Biochemist: A phenylalanine sits on a helix at this site, facing the binder. The target is an acyl-CoA N-acyltransferase from Rhizophagus, and the design is a 78-residue minibinder.

Target: MHSRIYKTLQCNIWAIRNSNEEFIGSIGLLQIKEKYIIEDDQDKKLFNESYEIGYYISSEYRGLGIVSAATNFVCNEIAFKELHLNYNIGMAFANNEQSHNVLKRCGFKFVKLLKGIIKKGDEMRDVYWFIKERQTHIL

Starting binder: DIYERVVAYYERENRPNERVVRIDDDDDDRIVVLANVDFEGERFVVISLRDRDGRVRAYLVVRLDDDGNAVDIYFVPA

A model of the two together, with the target as the first chain:
């Protein structure tokens, strides 16, 4: 299973496979979904200039640093360097501590809690919003 | 198959072209090292996940197309 980035505005998802060609996870850059209700004008502007990082890893492969390394690569080498983005967004349900830790390890900083983002007659779910900035150091 | 051979080549060649990318982790410091590797006419990025003592725990191997775009990501055990 393959995917690739064609344009700055396209969503791209890569499969992560093991040596036996088995799917073990995925990682991608996604346009910010319209379901996030953003009321702050500065937050709206930042979201329009950013992509959301999204990933999945099977339980057997968790705790090995795979997602952290893949996230770091996609953010730094693809989003910042190749696509010239200044920010990446991480969104995780408030109760998903594993995702919070992955994002923090990759240099994402907590911004705020977004309450009640999903309204489809079900449950209201809270999301922690994280951000990673492109670092332009003089070295 | 090719991804395992890329890793073997990378190690045999004494890990050329490395760039260290630290992952900030309070209790479990791990070092991520990226290296550009040309192998059998293809371009790869070998990402090694290392303990703080330098031992490699695992690899991710990214294959690049001719334009430099990532097309495949493979996990290779150490």
């Amino acid at each position: 299973m393959h995917s690739r980035i064609y344009k700055t505005l396209q969503c791209n998802i890569w499969a992560i496979r093991n040596s036996n060609e088995e799917f073990i996870g995925s990682i991608g850059l996604l346009q910010i979904k319209e379901k996030y209700i953003i009321e702050d004008d500065q937050d709206k502007k930042l979201f329009n200039e950013s992509y959301e990082i999204g990933y999945y890893i099977s339980s057997e492969y968790r705790g090995l640093g795979i997602v952290s390394a893949a996230t770091n690569f996609v953010c730094n080498e693809i989003a910042f360097k190749e696509l010239h983005l200044n920010y990446n967004i991480g969104m995780a349900f408030a109760n998903n501590e594993q995702s919070h830790n992955v994002l923090k390890r990759c240099g994402f900083k907590f911004v705020k809690l977004l309450k009640g983002i999903i309204k489809k007659g079900d449950e209201m779910r809270d999301v922690y919003w994280f951000i990673k900035e492109r670092q332009t150091h003089i070295l | 198959d090719i991804y395992e051979r890329v890793v073997a080549y990378y190690e045999r060649e004494n890990r050329p072209n490395e760039r260290v990318v630290r992952i900030d982790d309070d209790d479990d410091d791990r070092i991520v090292v990226l290296a550009n590797v040309d192998f059998e006419g293809e371009r790869f990025v070998v990402i090694s996940l290392r303990d703080r003592d330098g031992r490699v725990r695992a690899y991710l191997v990214v294959r690049l197309d001719d334009d430099g775009n990532a097309v495949d990501i493979y996990f290779v055990p150490a």

How do they fit together?

Structural biologist: All the structures and outcomes here are computed, and none is measured. The binder's sheet covers the target helix bearing A69, A70 and that phenylalanine, F73. The binder's fifth strand runs alongside the target strand from W14 to R17.

Biochemist: Take the binder mutant V71F+F75I, both in that fifth strand.

Structural biologist: It is predicted to bind far more weakly. F75 lies against the target's I24, Y61, L64 and I66. Isoleucine keeps backbone pairing but, of that group, reaches only I66, and binder Y74 loses its hydrogen bond to target E21. Position 71 hardly meets the target either way, so the underfilled hydrophobic patch is the likelier cause.

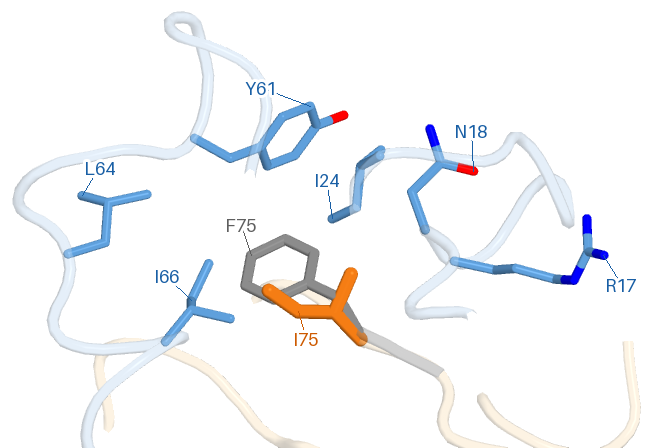
F75I near target I24, Y61, L64 and I66, with the old side chain gray, the new one orange and target residues blue. Only one of the repeated predictions is pictured each time, with dashes for its possible hydrogen bonds; the discussion ignores those that don't recur across predictions.

Biochemist: What about Y74F+F75E?

Structural biologist: That is expected to hurt badly, and the model cannot place the binder reliably. Y74F removes the hydroxyl that bonds to target E21, while F75E brings a charge to a nonpolar patch, where shedding water would be costly.

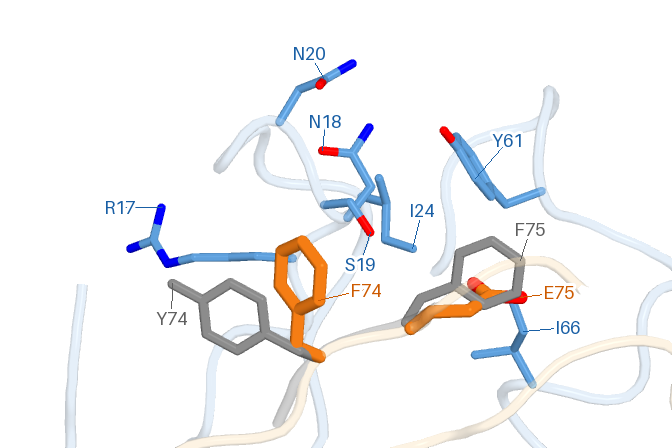
Y74F+F75E laid onto the earlier pose, near target R17, I24, Y61 and I66.

Biochemist: And L49M+L60F, in the third and fourth strands?

Structural biologist: A much poorer predicted binder, with no dependable docking. L49 touches target G65 and A69, and L60 touches I66, A69 and A70. Glycine and alanine let the helix come close to the sheet, so a rigid ring at 60 may not fit.

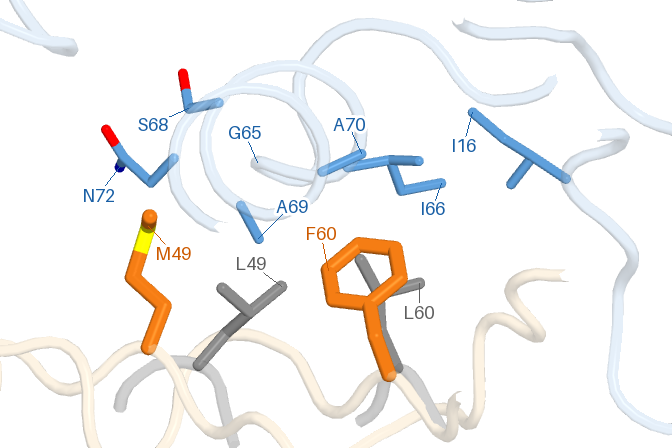
L49M+L60F near target G65, I66, A69 and A70.

Biochemist: How does E4L+Y74F fare?

Structural biologist: It is predicted to bind more weakly. E4, in the binder's first helix, hydrogen-bonds to target S19, as Y74 does to E21. The replacements stay in contact but can make neither bond, and binder F75 slips off target L64. New backbone bonds from the fifth strand apparently do not compensate.

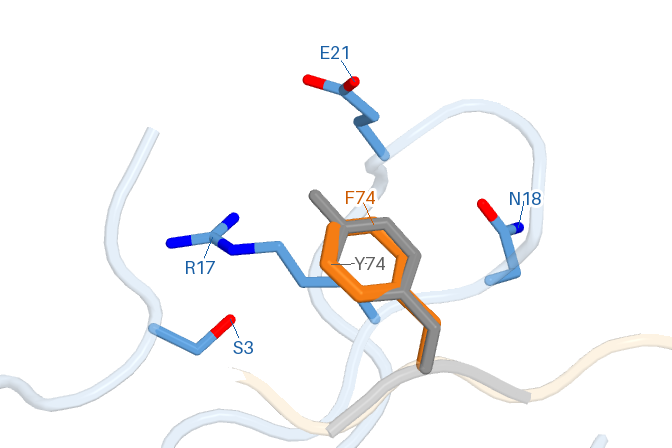
Y74F near target R17 and E21.

Biochemist: Next, D24R+L49M?

Structural biologist: This one is expected to help, and it becomes the running best. Loop residue D24 only grazes target K104 and R105, whereas R24 makes a backbone hydrogen bond with R105, perhaps through a shift in the loop. Flexible M49 keeps target G65 and A69 and adds I66. Either mutation could be responsible, but methionine is evidently tolerated, which points to L60F in the earlier pair.

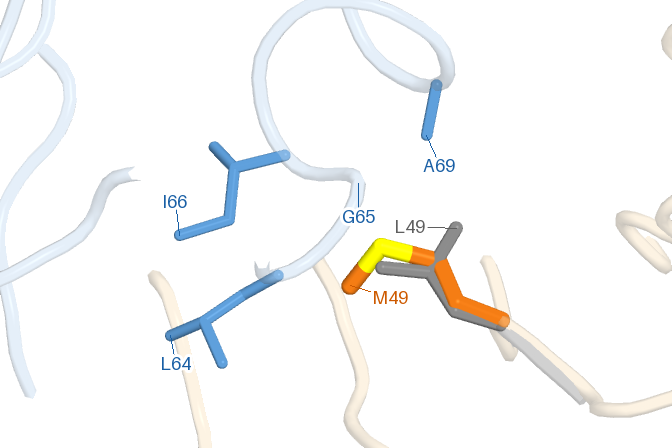
L49M near target G65, I66 and A69.

Biochemist: With those carried forward, what does R24Q+F75S do?

Structural biologist: Predicted binding is far weaker, and the binder's placement is uncertain. Glutamine could still make a backbone bond to target R105. Serine is too small and polar to cover the patch around target Y61 and I66, so I suspect F75S.

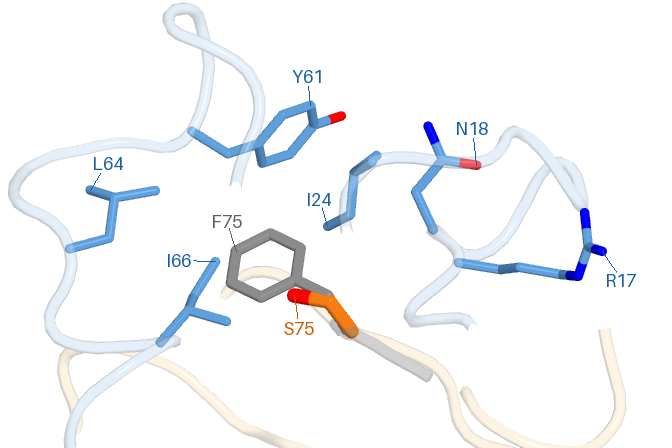
F75S laid onto the earlier pose, near target I24, Y61, L64 and I66.

Biochemist: And R19V+F75L?

Structural biologist: It is a far poorer predicted binder. R19, in the first strand, forms a salt bridge with target E77, while valine makes no lasting contact. L75 retains target I24, Y61 and I66 but misses L64, and binder E4 leaves target S19. The cost could lie in the lost bridge, the lost ring or both.

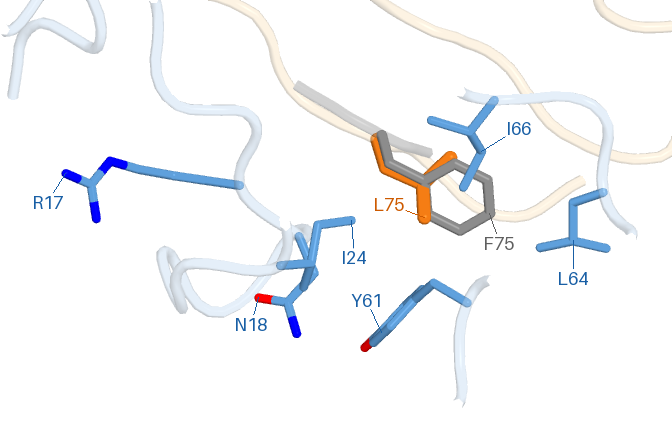
F75L near target I24, Y61, L64 and I66.

Biochemist: What happens with I23L+V32L, in the first two strands?

Structural biologist: The mutant is predicted to bind more tightly and is the new running best. L23 keeps target S68 and R105 and adds N72. V32 only brushes target A69, but L32 rests on both A69 and N72, probably because leucine reaches farther.

Along the fifth strand, binder D72 and I73 gain hydrogen bonds to the backbone of target A15, and D72 forms a salt bridge with R17. There are losses too: binder L34 leaves target F73, F75 leaves I24, and Y74 gives up its bond to E21, which therefore seems dispensable here.

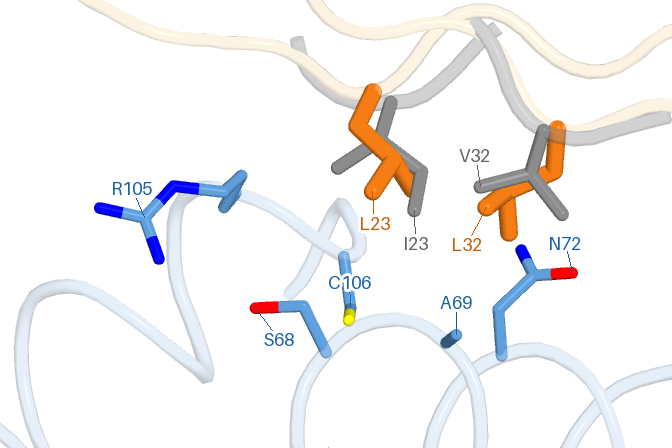
I23L+V32L near target S68, A69, N72 and R105.

Biochemist: Starting from both leucines, how about L32I+F75Q?

Structural biologist: Expect it to hurt greatly; no trustworthy complex emerges. Isoleucine branches near the backbone and may not reproduce leucine's reach to target N72. Glutamine would put a polar amide where the ring meets target Y61, L64 and I66.

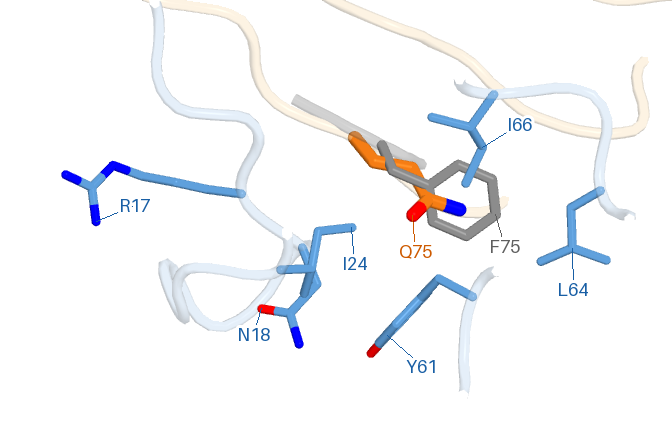
F75Q near target Y61, L64 and I66.

Biochemist: L23F+L60A?

Structural biologist: Much weaker predicted binding, without a settled binding position. Phenylalanine may crowd the space by target S68, N72 and R105, while alanine probably leaves a gap over target A69 and A70. The two effects cannot be separated.

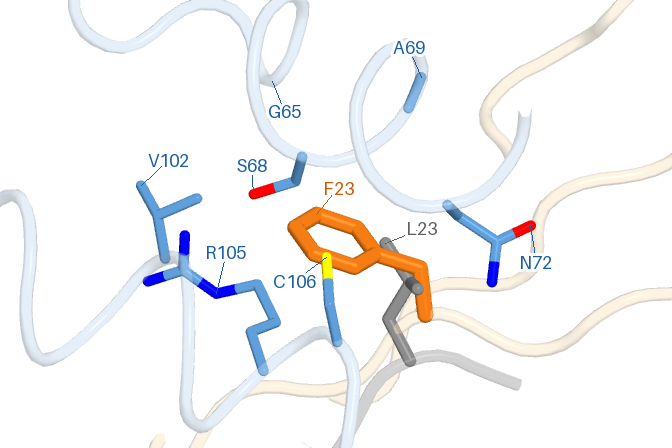
L23F laid onto the earlier pose, near target S68, N72 and R105.

Biochemist: What of L32E+A70R?

Structural biologist: That pair is expected to hurt. E32 still touches target A69 and hydrogen-bonds to N72. But the binder's A70, a loop residue, lies against target W14 and bonds to it through the backbone, and arginine holds neither contact. Binder L23 also loses target N72, and R24 its bond to R105. Those losses seem to outweigh the new bond and binder L34's return to target F73.

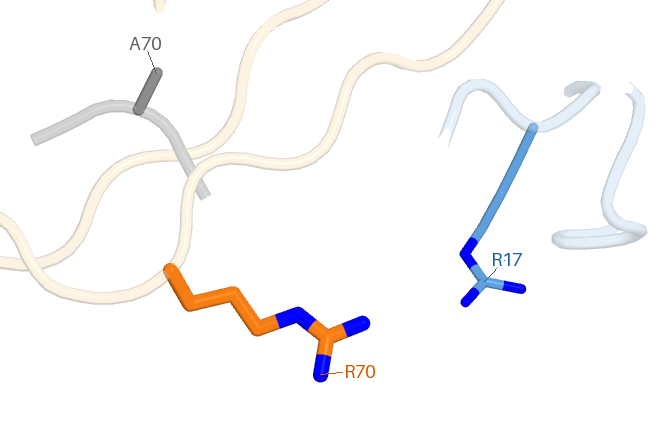
A70R near target R17, with the old binder laid onto the new pose.

Biochemist: And E4S+I73K?

Structural biologist: It makes a much poorer predicted binder, whose position is unresolved. Binder I73 pairs with the backbone of target A15 and R17 and sets its side chain against I16. Lysine would bring charge to that nonpolar spot, and serine may be too short to replace E4 at target S19.

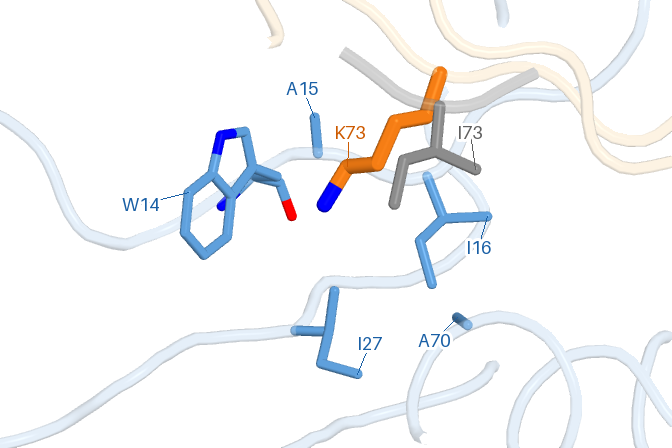
I73K laid onto the earlier pose, near target W14, A15 and I16.

Biochemist: How does R19E+R24Q compare?

Structural biologist: Predicted binding is essentially unchanged, so the running best stays. R19 bridges to target E77 but sits near the like-charged K81; E19 bridges to K81 and sits near E77. One attraction and repulsion seem to be traded for another. Q24 keeps the backbone bond to target R105, so that bond needs no arginine, though binder L23 loses target N72.

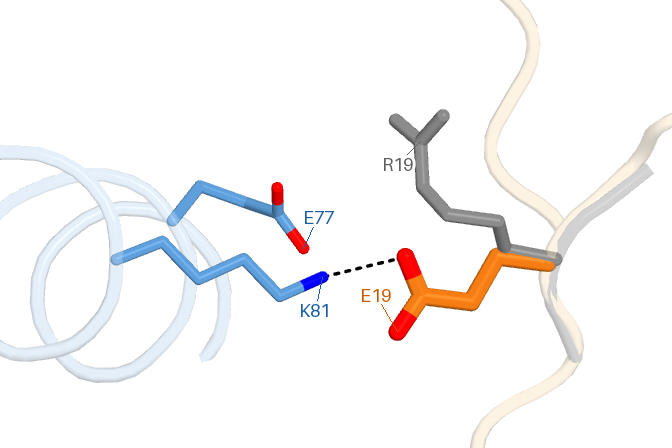
R19E near target E77 and K81.

Biochemist: What about I73V+F75R?

Structural biologist: It is predicted to bind far more weakly, and in a different orientation. The fifth strand abandons its pairing with the target: V73 meets target H137 and I138, and R75 bridges to E77, close to K81. Arginine probably suits the original hydrophobic patch poorly, and a salt bridge elsewhere does not appear to replace it.

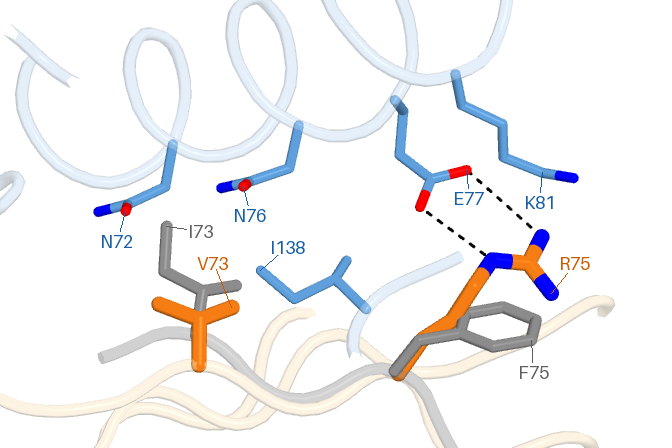
I73V+F75R near target E77, K81 and I138, with the old binder laid onto the new pose.

Biochemist: And I73E+F75M?

Structural biologist: A large loss in predicted binding, with no credible arrangement of the complex. Glutamate would face the nonpolar target I16. Methionine is hydrophobic but lacks the broad ring that meets target Y61, L64 and I66. Either could unsettle the strand.

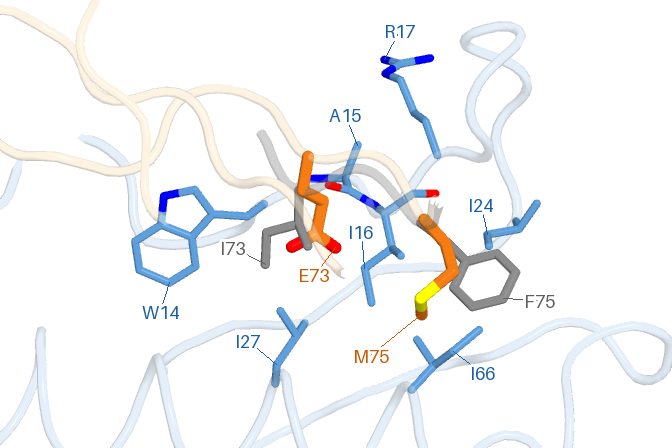
I73E+F75M laid onto the earlier pose, near target I16, R17, I24 and I66.

Biochemist: M49V+L60R?

Structural biologist: That is expected to hurt severely, and the docking is again unreliable. In the running best, M49 touches target A69, and L60 covers A69 and A70. Valine may fall short, while arginine would likely bury a long, charged side chain against the helix.

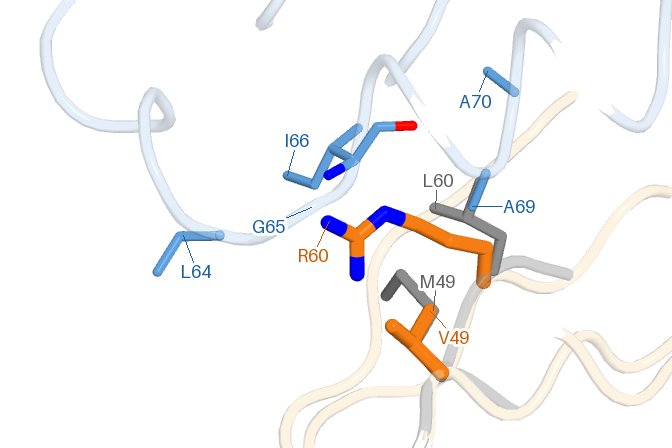
M49V+L60R laid onto the earlier pose, near target G65, I66, A69 and A70.

Biochemist: Which design is best overall?

Structural biologist: The one carrying I23L+D24R+V32L+L49M. It is a far better predicted binder than the start, and its interface is modelled with confidence.

Its sequence is: DIYERVVAYYERENRPNERVVRLRDDDDDRILVLANVDFEGERFVVISMRDRDGRVRAYLVVRLDDDGNAVDIYFVPA

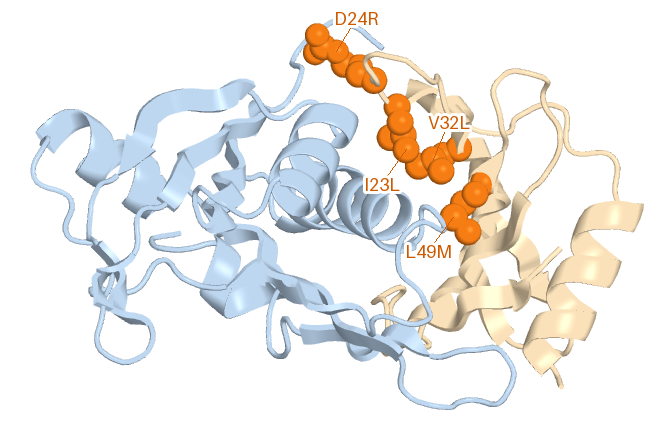
The whole final complex, with the target pale blue, the binder pale orange and side chains that differ from the start as orange spheres.

Biochemist: So what does this target want from a binder?

Structural biologist: The predictions favor a fifth strand paired with the backbone of target A15, R17 and S19, with phenylalanine at binder 75 against target Y61, L64 and I66, and isoleucine at 73 against I16. Every mutant that replaces either is predicted to bind far more weakly, though each carries a second mutation.

Over the target helix, they favor medium-sized nonpolar side chains: leucines at binder 23, 32 and 60, methionine at 49, and the untested V45, I47 and V62 around target F73. At the rim, they favor alanine at binder 70 beside target W14, E4 bonding to target S19, and a backbone bond from 24 to target R105. Binder 19 seems to accept either charge.

They argue against polar or charged residues at binder 73 and 75, a smaller nonpolar residue at 75, and a ring, a charge or a very small side chain at 60.